The target is a bacterial ThiS family protein.

Target sequence: MLGRNERMVVNVRLFGILAILAGERMVAFEMESGATLGDVITGLGKRFGREFVDRIFRIPGEMHSYCQVFVNDAQVNDLDVELKCNGSPAEVGIILLMASEGG

Starting minibinder sequence: MSEEERERERRLRRSLASIISYLIYLADVVRDIVNGRPHTSNMVEWIKRKGREFVEETVPRILRRESPEIRERVVEAARRIVEEQIRKAEAAQ

Predicted complex (target, then binder):
Amino acid sequence: MLGRNERMVVNVRLFGILAILAGERMVAFEMESGATLGDVITGLGKRFGREFVDRIFRIPGEMHSYCQVFVNDAQVNDLDVELKCNGSPAEVGIILLMASEGG
Amino acid sequence: MSEEERERERRLRRSLASIISYLIYLADVVRDIVNGRPHTSNMVEWIKRKGREFVEETVPRILRRESPEIRERVVEAARRIVEEQIRKAEAAQ
């Protein structure tokens, strides 16, 4: 039986400026089992471009301190975390809540 | 009015604009959470911490060169707004 290995759906909820830049509040990806948060953000960058990604990363590999990611409602600060689903989509939320200085 | 008073007024105006911009942005994020869907309790707790940090730490820092009266009035107003946004977010859970 040659089929795909386990496939998973990842729902990404975008808030504030990220939703504005994307033009969407919810984005869905179909990914292979074992996908990481970093893989999801790479997919977001391919879809929405460099300006979108620059709002998340201060420098390559390091998110801005005012950017918080939630995976299944757990705060995550590690791009290598594997997304897990157990019969339902993995839920990723990305929020920027900048202080008075903003950028 | 003296030039020093004009500079102080411009500084205060810029400071208030920054504070207002943050509060508007916070309200927009909360509205998106209220309209979004489930398992947002940790998002709400994070927003709660950040909103209260803004009121208690950031606003006073932005206004450190202003009179205590101005600083206290702005902090109080900001707290009222932030706590209302927190209540809205918590009610949506």

All structures and mutation effects here are inferred from computational predictions, not measured.

## Mutant 1: position 37

In our computational screen, mutating the binder's arginine 37 to lysine is predicted to weaken binding greatly. Arg37 sits in a loop and only grazes target Arg13, yet with lysine the binder cannot be placed reliably on the target. That faint contact does not explain so large a loss. The starting design remains the current lead.

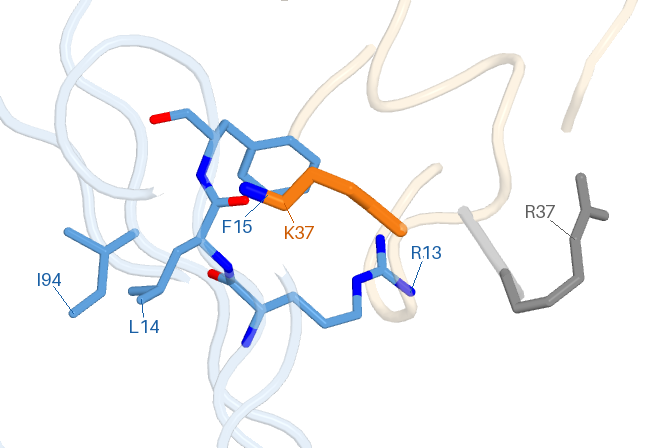
Arginine 37 (gray) to lysine (orange), overlaid on the earlier design's pose, with target Arg13, Leu14, Phe15 and Ile94 in blue. In every panel, a dashed line is a polar contact in that particular model; some don't hold up in repeat predictions, and the text doesn't count them.

## Mutant 2: position 25

Once we change tyrosine 25 to glutamine, the binder is predicted to hold the target much more tightly. Tyr25, in helix 1, lies against target Gly16, Leu96 and Leu97 and hydrogen-bonds to the Leu96 backbone. Glutamine bonds to the backbone of target Met98 instead, while binder Ser18 gains a bond to that of target Ser100. Although some contacts elsewhere are lost, the slimmer polar side chain may seat the helix better along this target loop. This mutant becomes the current lead.

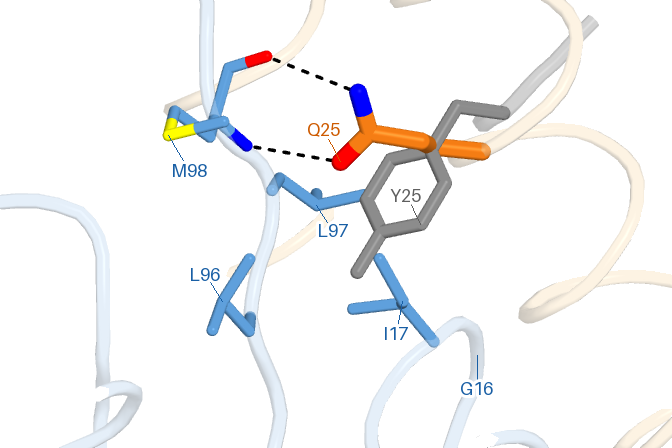
Tyrosine 25 to glutamine, with target Gly16, Leu96, Leu97 and Met98.

## Mutant 3: position 40

The threonine 40 to tyrosine mutant shows essentially unchanged predicted binding. This loop residue trades a hydrogen bond with target Asp73 for packing against target Phe15, Phe70 and Gly93 and a bond to the Gly93 backbone. Binder Asn42 and Trp46 lose contacts, perhaps cancelling the gain. Thr40 stays.

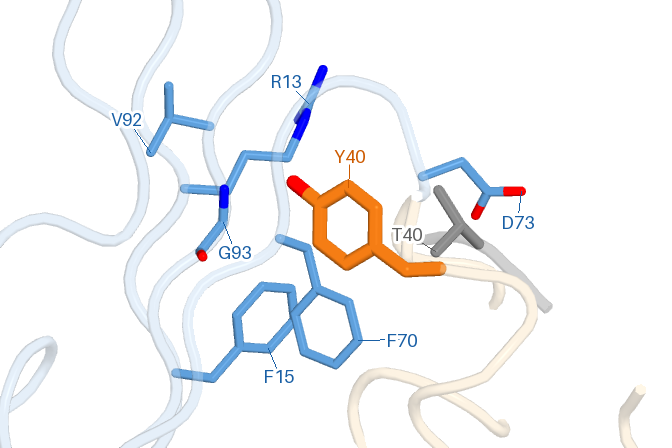
Threonine 40 to tyrosine, with target Phe15, Phe70, Asp73 and Gly93.

## Mutant 4: position 46

Consider tryptophan 46 to valine. Relative to the current lead, predicted affinity is lowered. From helix 2, tryptophan spreads over Gln68, Phe70, Ile95 and Leu97 of the target, whereas valine reaches only Phe70. A short, branched side chain probably covers too little of this surface, and Trp46 is retained.

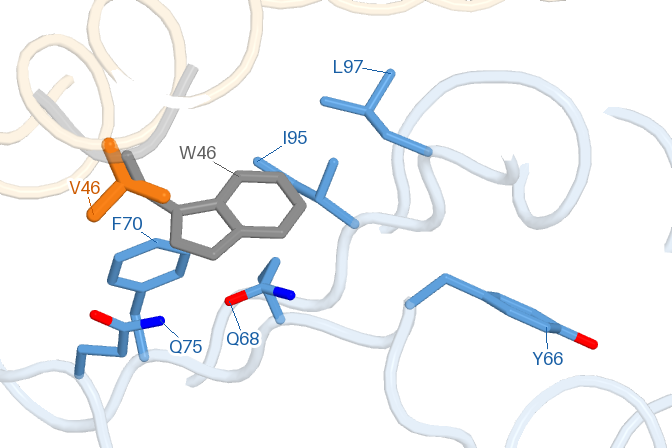
Tryptophan 46 to valine, with target Gln68, Phe70, Ile95 and Leu97.

## Mutant 5: positions 26, 29 and 42

In our screen, combining leucine 26 to isoleucine, valine 29 to tyrosine and asparagine 42 to tryptophan is predicted to weaken binding severely. In the current lead, Leu26 touches target Leu97, Val29 rests on target Phe15 and Ile95, and Asn42 hydrogen-bonds with target Asp73. The mutant yields no trustworthy bound structure and is discarded. The new rings may crowd the interface, but no single mutation can be blamed.

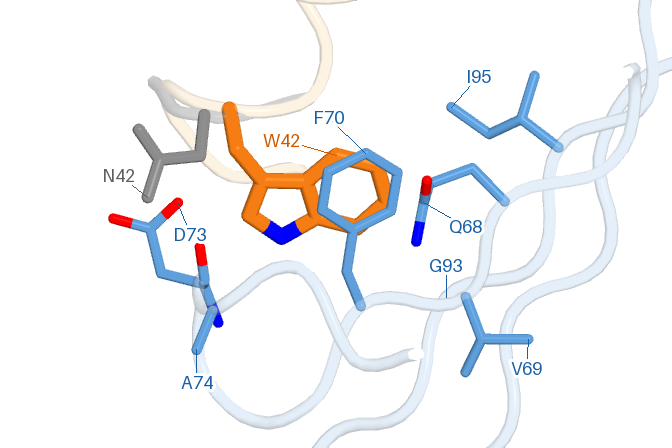
Asparagine 42 to tryptophan, overlaid on the earlier design's pose, with target Phe70 and Asp73.

## Mutant 6: position 26

Once we change leucine 26 to valine, the binder is expected to bind about as before. Either side chain reaches from helix 1 to target Leu97, so a smaller hydrophobic residue appears sufficient. The current lead keeps Leu26.

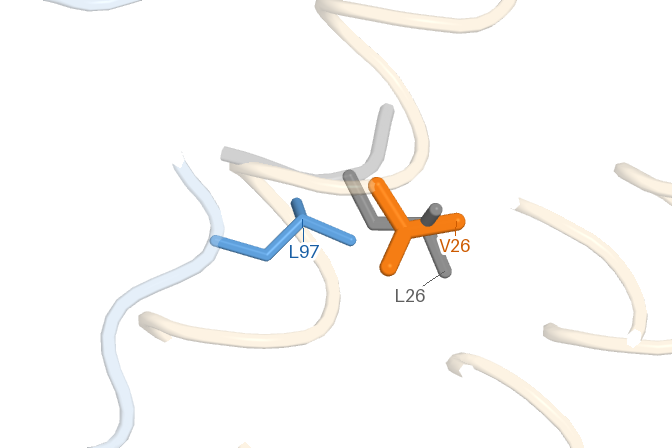
Leucine 26 to valine, with target Leu97.

## Mutant 7: position 22

The tyrosine 22 to histidine mutant shows poorer predicted binding. Tyr22, in helix 1, lies along target Leu97, Met98 and Ala99. Histidine packs only against Met98, though it adds a hydrogen bond to the Ala99 backbone. Binder Ser18 and Phe54 also lose their contacts with this loop. A smaller, more polar ring seems less suited to such a hydrophobic stretch, and the mutation is dropped.

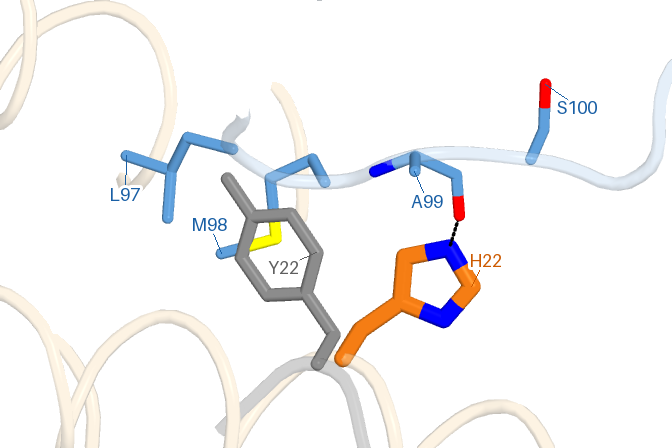
Tyrosine 22 to histidine, with target Leu97, Met98, Ala99 and Ser100.

## Mutant 8: position 22

Consider tyrosine 22 to isoleucine. Modelled affinity falls below that of the current lead. Isoleucine merely brushes target Leu97, Met98 and Ala99, and the same contacts from binder Ser18 and Phe54 disappear. Hydrophobicity alone is apparently insufficient without the reach of a broad ring. Tyr22 stays.

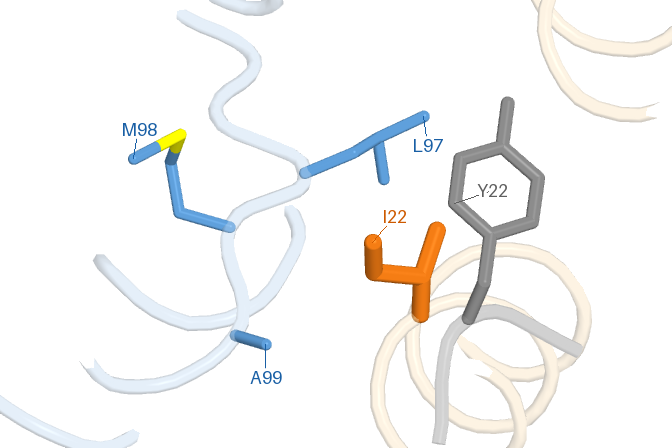
Tyrosine 22 to isoleucine, with target Leu97, Met98 and Ala99.

## Mutant 9: positions 25, 26 and 61

Together, glutamine 25 to arginine, leucine 26 to alanine and arginine 61 to lysine are predicted to weaken binding. The new arginine still bonds to the backbone of target Met98, and the alanine still touches target Leu97. In helix 2, however, Arg61 forms a salt bridge with target Glu101, while lysine finds no lasting partner. That loss is a plausible cause, though it is not isolated. None of these mutations is kept.

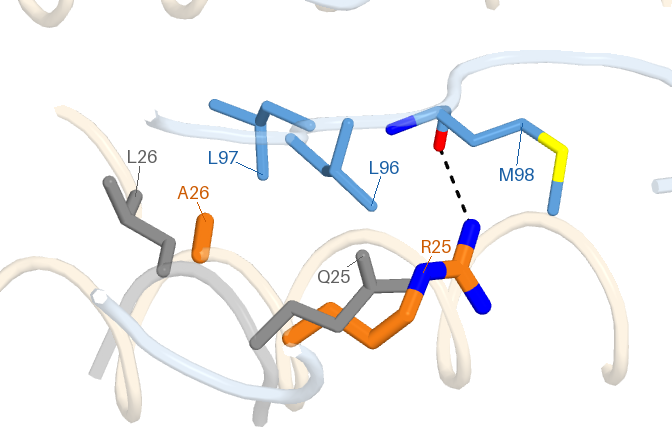
Glutamine 25 to arginine and leucine 26 to alanine, with target Leu96, Leu97 and Met98.

## Mutant 10: positions 22, 54 and 61

Once we change tyrosine 22 to isoleucine, phenylalanine 54 to aspartate and arginine 61 to glutamine, the binder is predicted to bind far more loosely. The original residues all engage the target loop from Leu97 to Glu101, with binder Phe54 against target Ala99. No dependable complex emerges for the mutant, which is set aside. Ile22 is unfavorable by itself, and placing a charge at a nonpolar contact while removing a salt bridge may compound the damage.

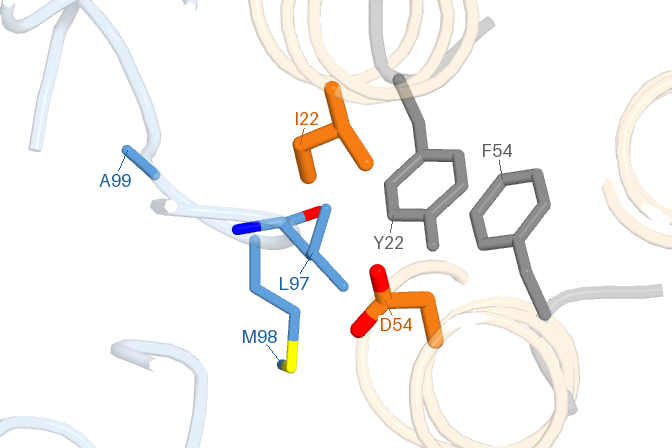
Tyrosine 22 to isoleucine and phenylalanine 54 to aspartate, with target Leu97, Met98 and Ala99.

## Mutant 11: position 41

The serine 41 to leucine mutant shows much the same predicted binding. At this helix 2 position, both residues only skim target Asp73, so the added hydrophobic bulk probably has little to pack against. The current lead is unchanged.

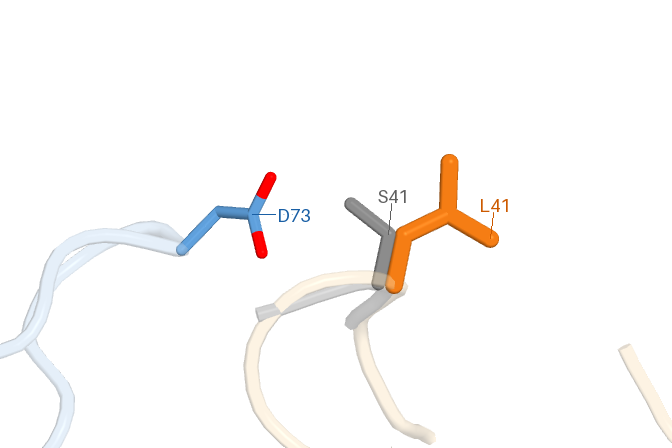
Serine 41 to leucine, with target Asp73.

## Mutant 12: positions 32, 43 and 47

Consider aspartate 32 to proline, methionine 43 to glutamine and isoleucine 47 to methionine. Relative to the current lead, computed affinity is sharply lowered. Pro32 touches target Phe15 but forfeits the salt bridge to target Arg25. Gln43 retains methionine's contacts with target Phe70 and Ile95 but loses Phe15, and Met47 gives up isoleucine's contact with target Ile95. Proline may also distort helix 1. These effects cannot be separated, and the mutant is discarded.

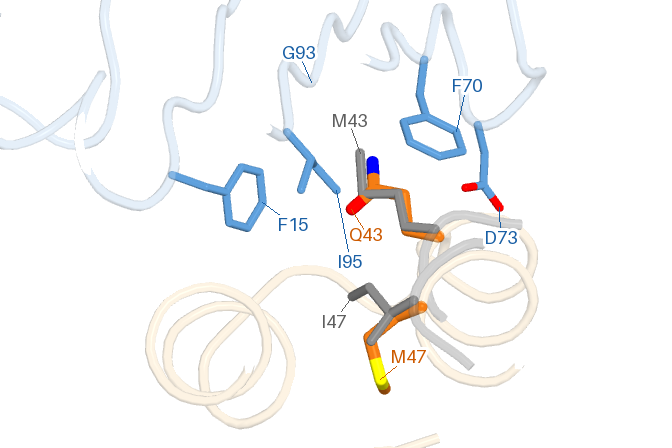
Methionine 43 to glutamine and isoleucine 47 to methionine, with target Phe15, Phe70, Asp73 and Ile95.

## Mutant 13: positions 25, 37 and 46

In our screen, glutamine 25 to serine, arginine 37 to glutamate and tryptophan 46 to alanine are jointly predicted to weaken binding greatly. Glu37 replaces a like-charge encounter with target Arg25 by a salt bridge. However, Ser25 lacks the bond to the target's Met98 backbone, and Ala46 touches only target Phe70. The two truncations may outweigh the improved charge pairing, and the current lead stands.

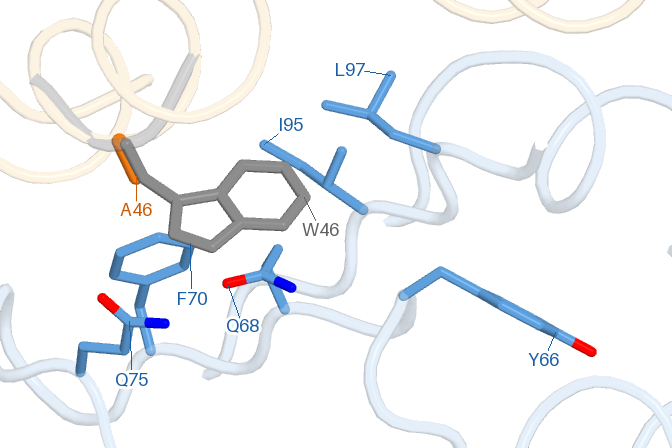
Tryptophan 46 to alanine, with target Gln68, Phe70, Ile95 and Leu97.

## Mutant 14: position 46

The tryptophan 46 to tyrosine mutant shows better predicted binding. Tyrosine releases target Ile95 and Leu97 but keeps Phe70 and, unlike valine or alanine, Gln68. Elsewhere, binder Asp32 gains contacts with target Arg13 and Phe15, and binder Arg37 no longer sits against the like-charged target Arg25. The smaller ring may preserve the useful packing while letting the rest of the interface settle. This mutant becomes the current lead.

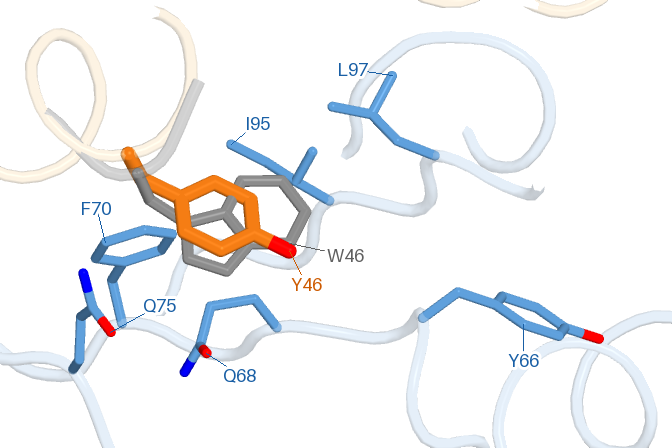
Tryptophan 46 to tyrosine, with target Gln68, Phe70, Ile95 and Leu97.

## Mutant 15: positions 22, 28 and 41

Consider tyrosine 22 to phenylalanine, aspartate 28 to leucine and serine 41 to proline. Relative to the current lead, predicted affinity is raised. Phe22 keeps a ring against target Leu97 and Ala99, though no longer Met98. In helix 1, Asp28 scarcely reaches target Gly16, whereas Leu28 nestles against both Gly16 and target Ile20. Pro41, like serine, hardly meets target Asp73. The new hydrophobic packing is a possible explanation, but no mutant tests it alone. All three mutations enter the current lead.

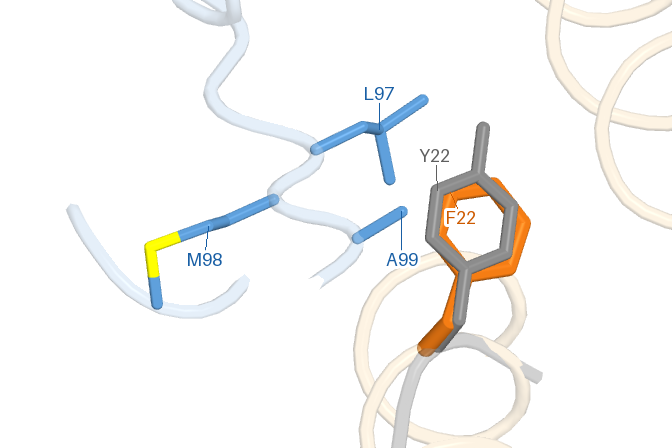
Tyrosine 22 to phenylalanine, with target Leu97, Met98 and Ala99.

## Mutant 16: position 62

In our screen, isoleucine 62 to tyrosine is predicted to leave binding about unchanged. Ile62, in helix 2, makes only glancing contact with target Ser100, Glu101 and Gly102. Tyrosine lies against them and hydrogen-bonds to Ser100, but binder Ser18 loses its own bond to that residue's backbone. One interaction may simply replace another, and Ile62 stays.

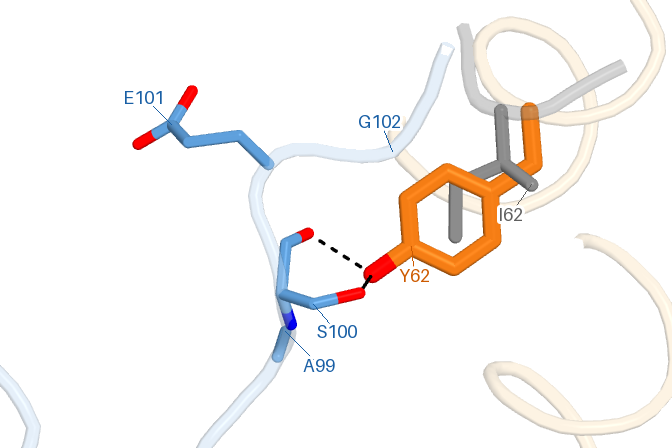
Isoleucine 62 to tyrosine, with target Ser100, Glu101 and Gly102.

## What this target wants

The best design overall is mutant 15, which is predicted to bind far better than the start. It carries tyrosine 22 to phenylalanine, tyrosine 25 to glutamine, aspartate 28 to leucine, serine 41 to proline and tryptophan 46 to tyrosine.

Final sequence: MSEEERERERRLRRSLASIISFLIQLALVVRDIVNGRPHTPNMVEYIKRKGREFVEETVPRILRRESPEIRERVVEAARRIVEEQIRKAEAAQ

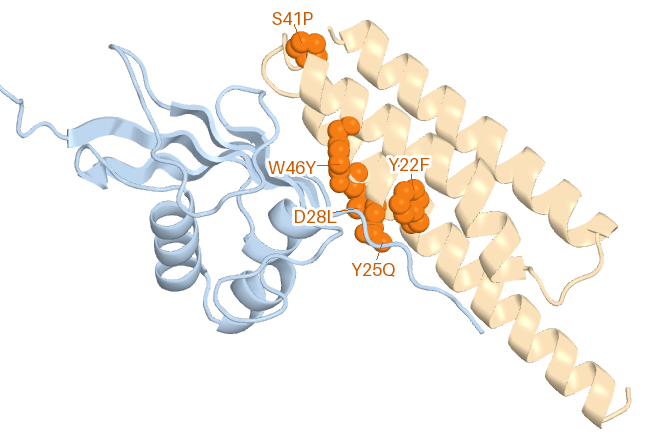
The final complex, with the target pale blue, the binder pale orange and side chains that differ from the start as orange spheres.

Along the target loop from Leu97 to Glu101, the predictions favor a six-membered aromatic ring at binder position 22 and glutamine at 25 to bond with the target backbone. Leucine or valine serves at 26. Binder Ser18, Phe54 and Arg61 complete this side with a hydrogen bond, nonpolar packing and a salt bridge, though none is tested alone.

Over the target's strands, the predictions favor tyrosine at binder position 46, against target Gln68 and Phe70. The modelled complex also sets the binder's hydrophobic Val29, Ile33, Met43 and Ile47 on the patch formed by target Phe15, Phe70 and Ile95. Around it, binder Leu28 meets target Ile20, binder Asp32 pairs with target Arg25, and binder Asn42 bonds to target Asp73. These roles rest on contacts and combined mutations, so they are less certain.

The predictions argue against histidine or isoleucine at binder position 22, small residues at 46 and, at least in the starting design, lysine at 37. They also disfavor combinations that add bulky rings at 29 and 42, or that remove a salt bridge while making a hydrophobic contact polar. Extra bulk at 40, 41 or 62 brings no predicted gain, even where it adds contacts.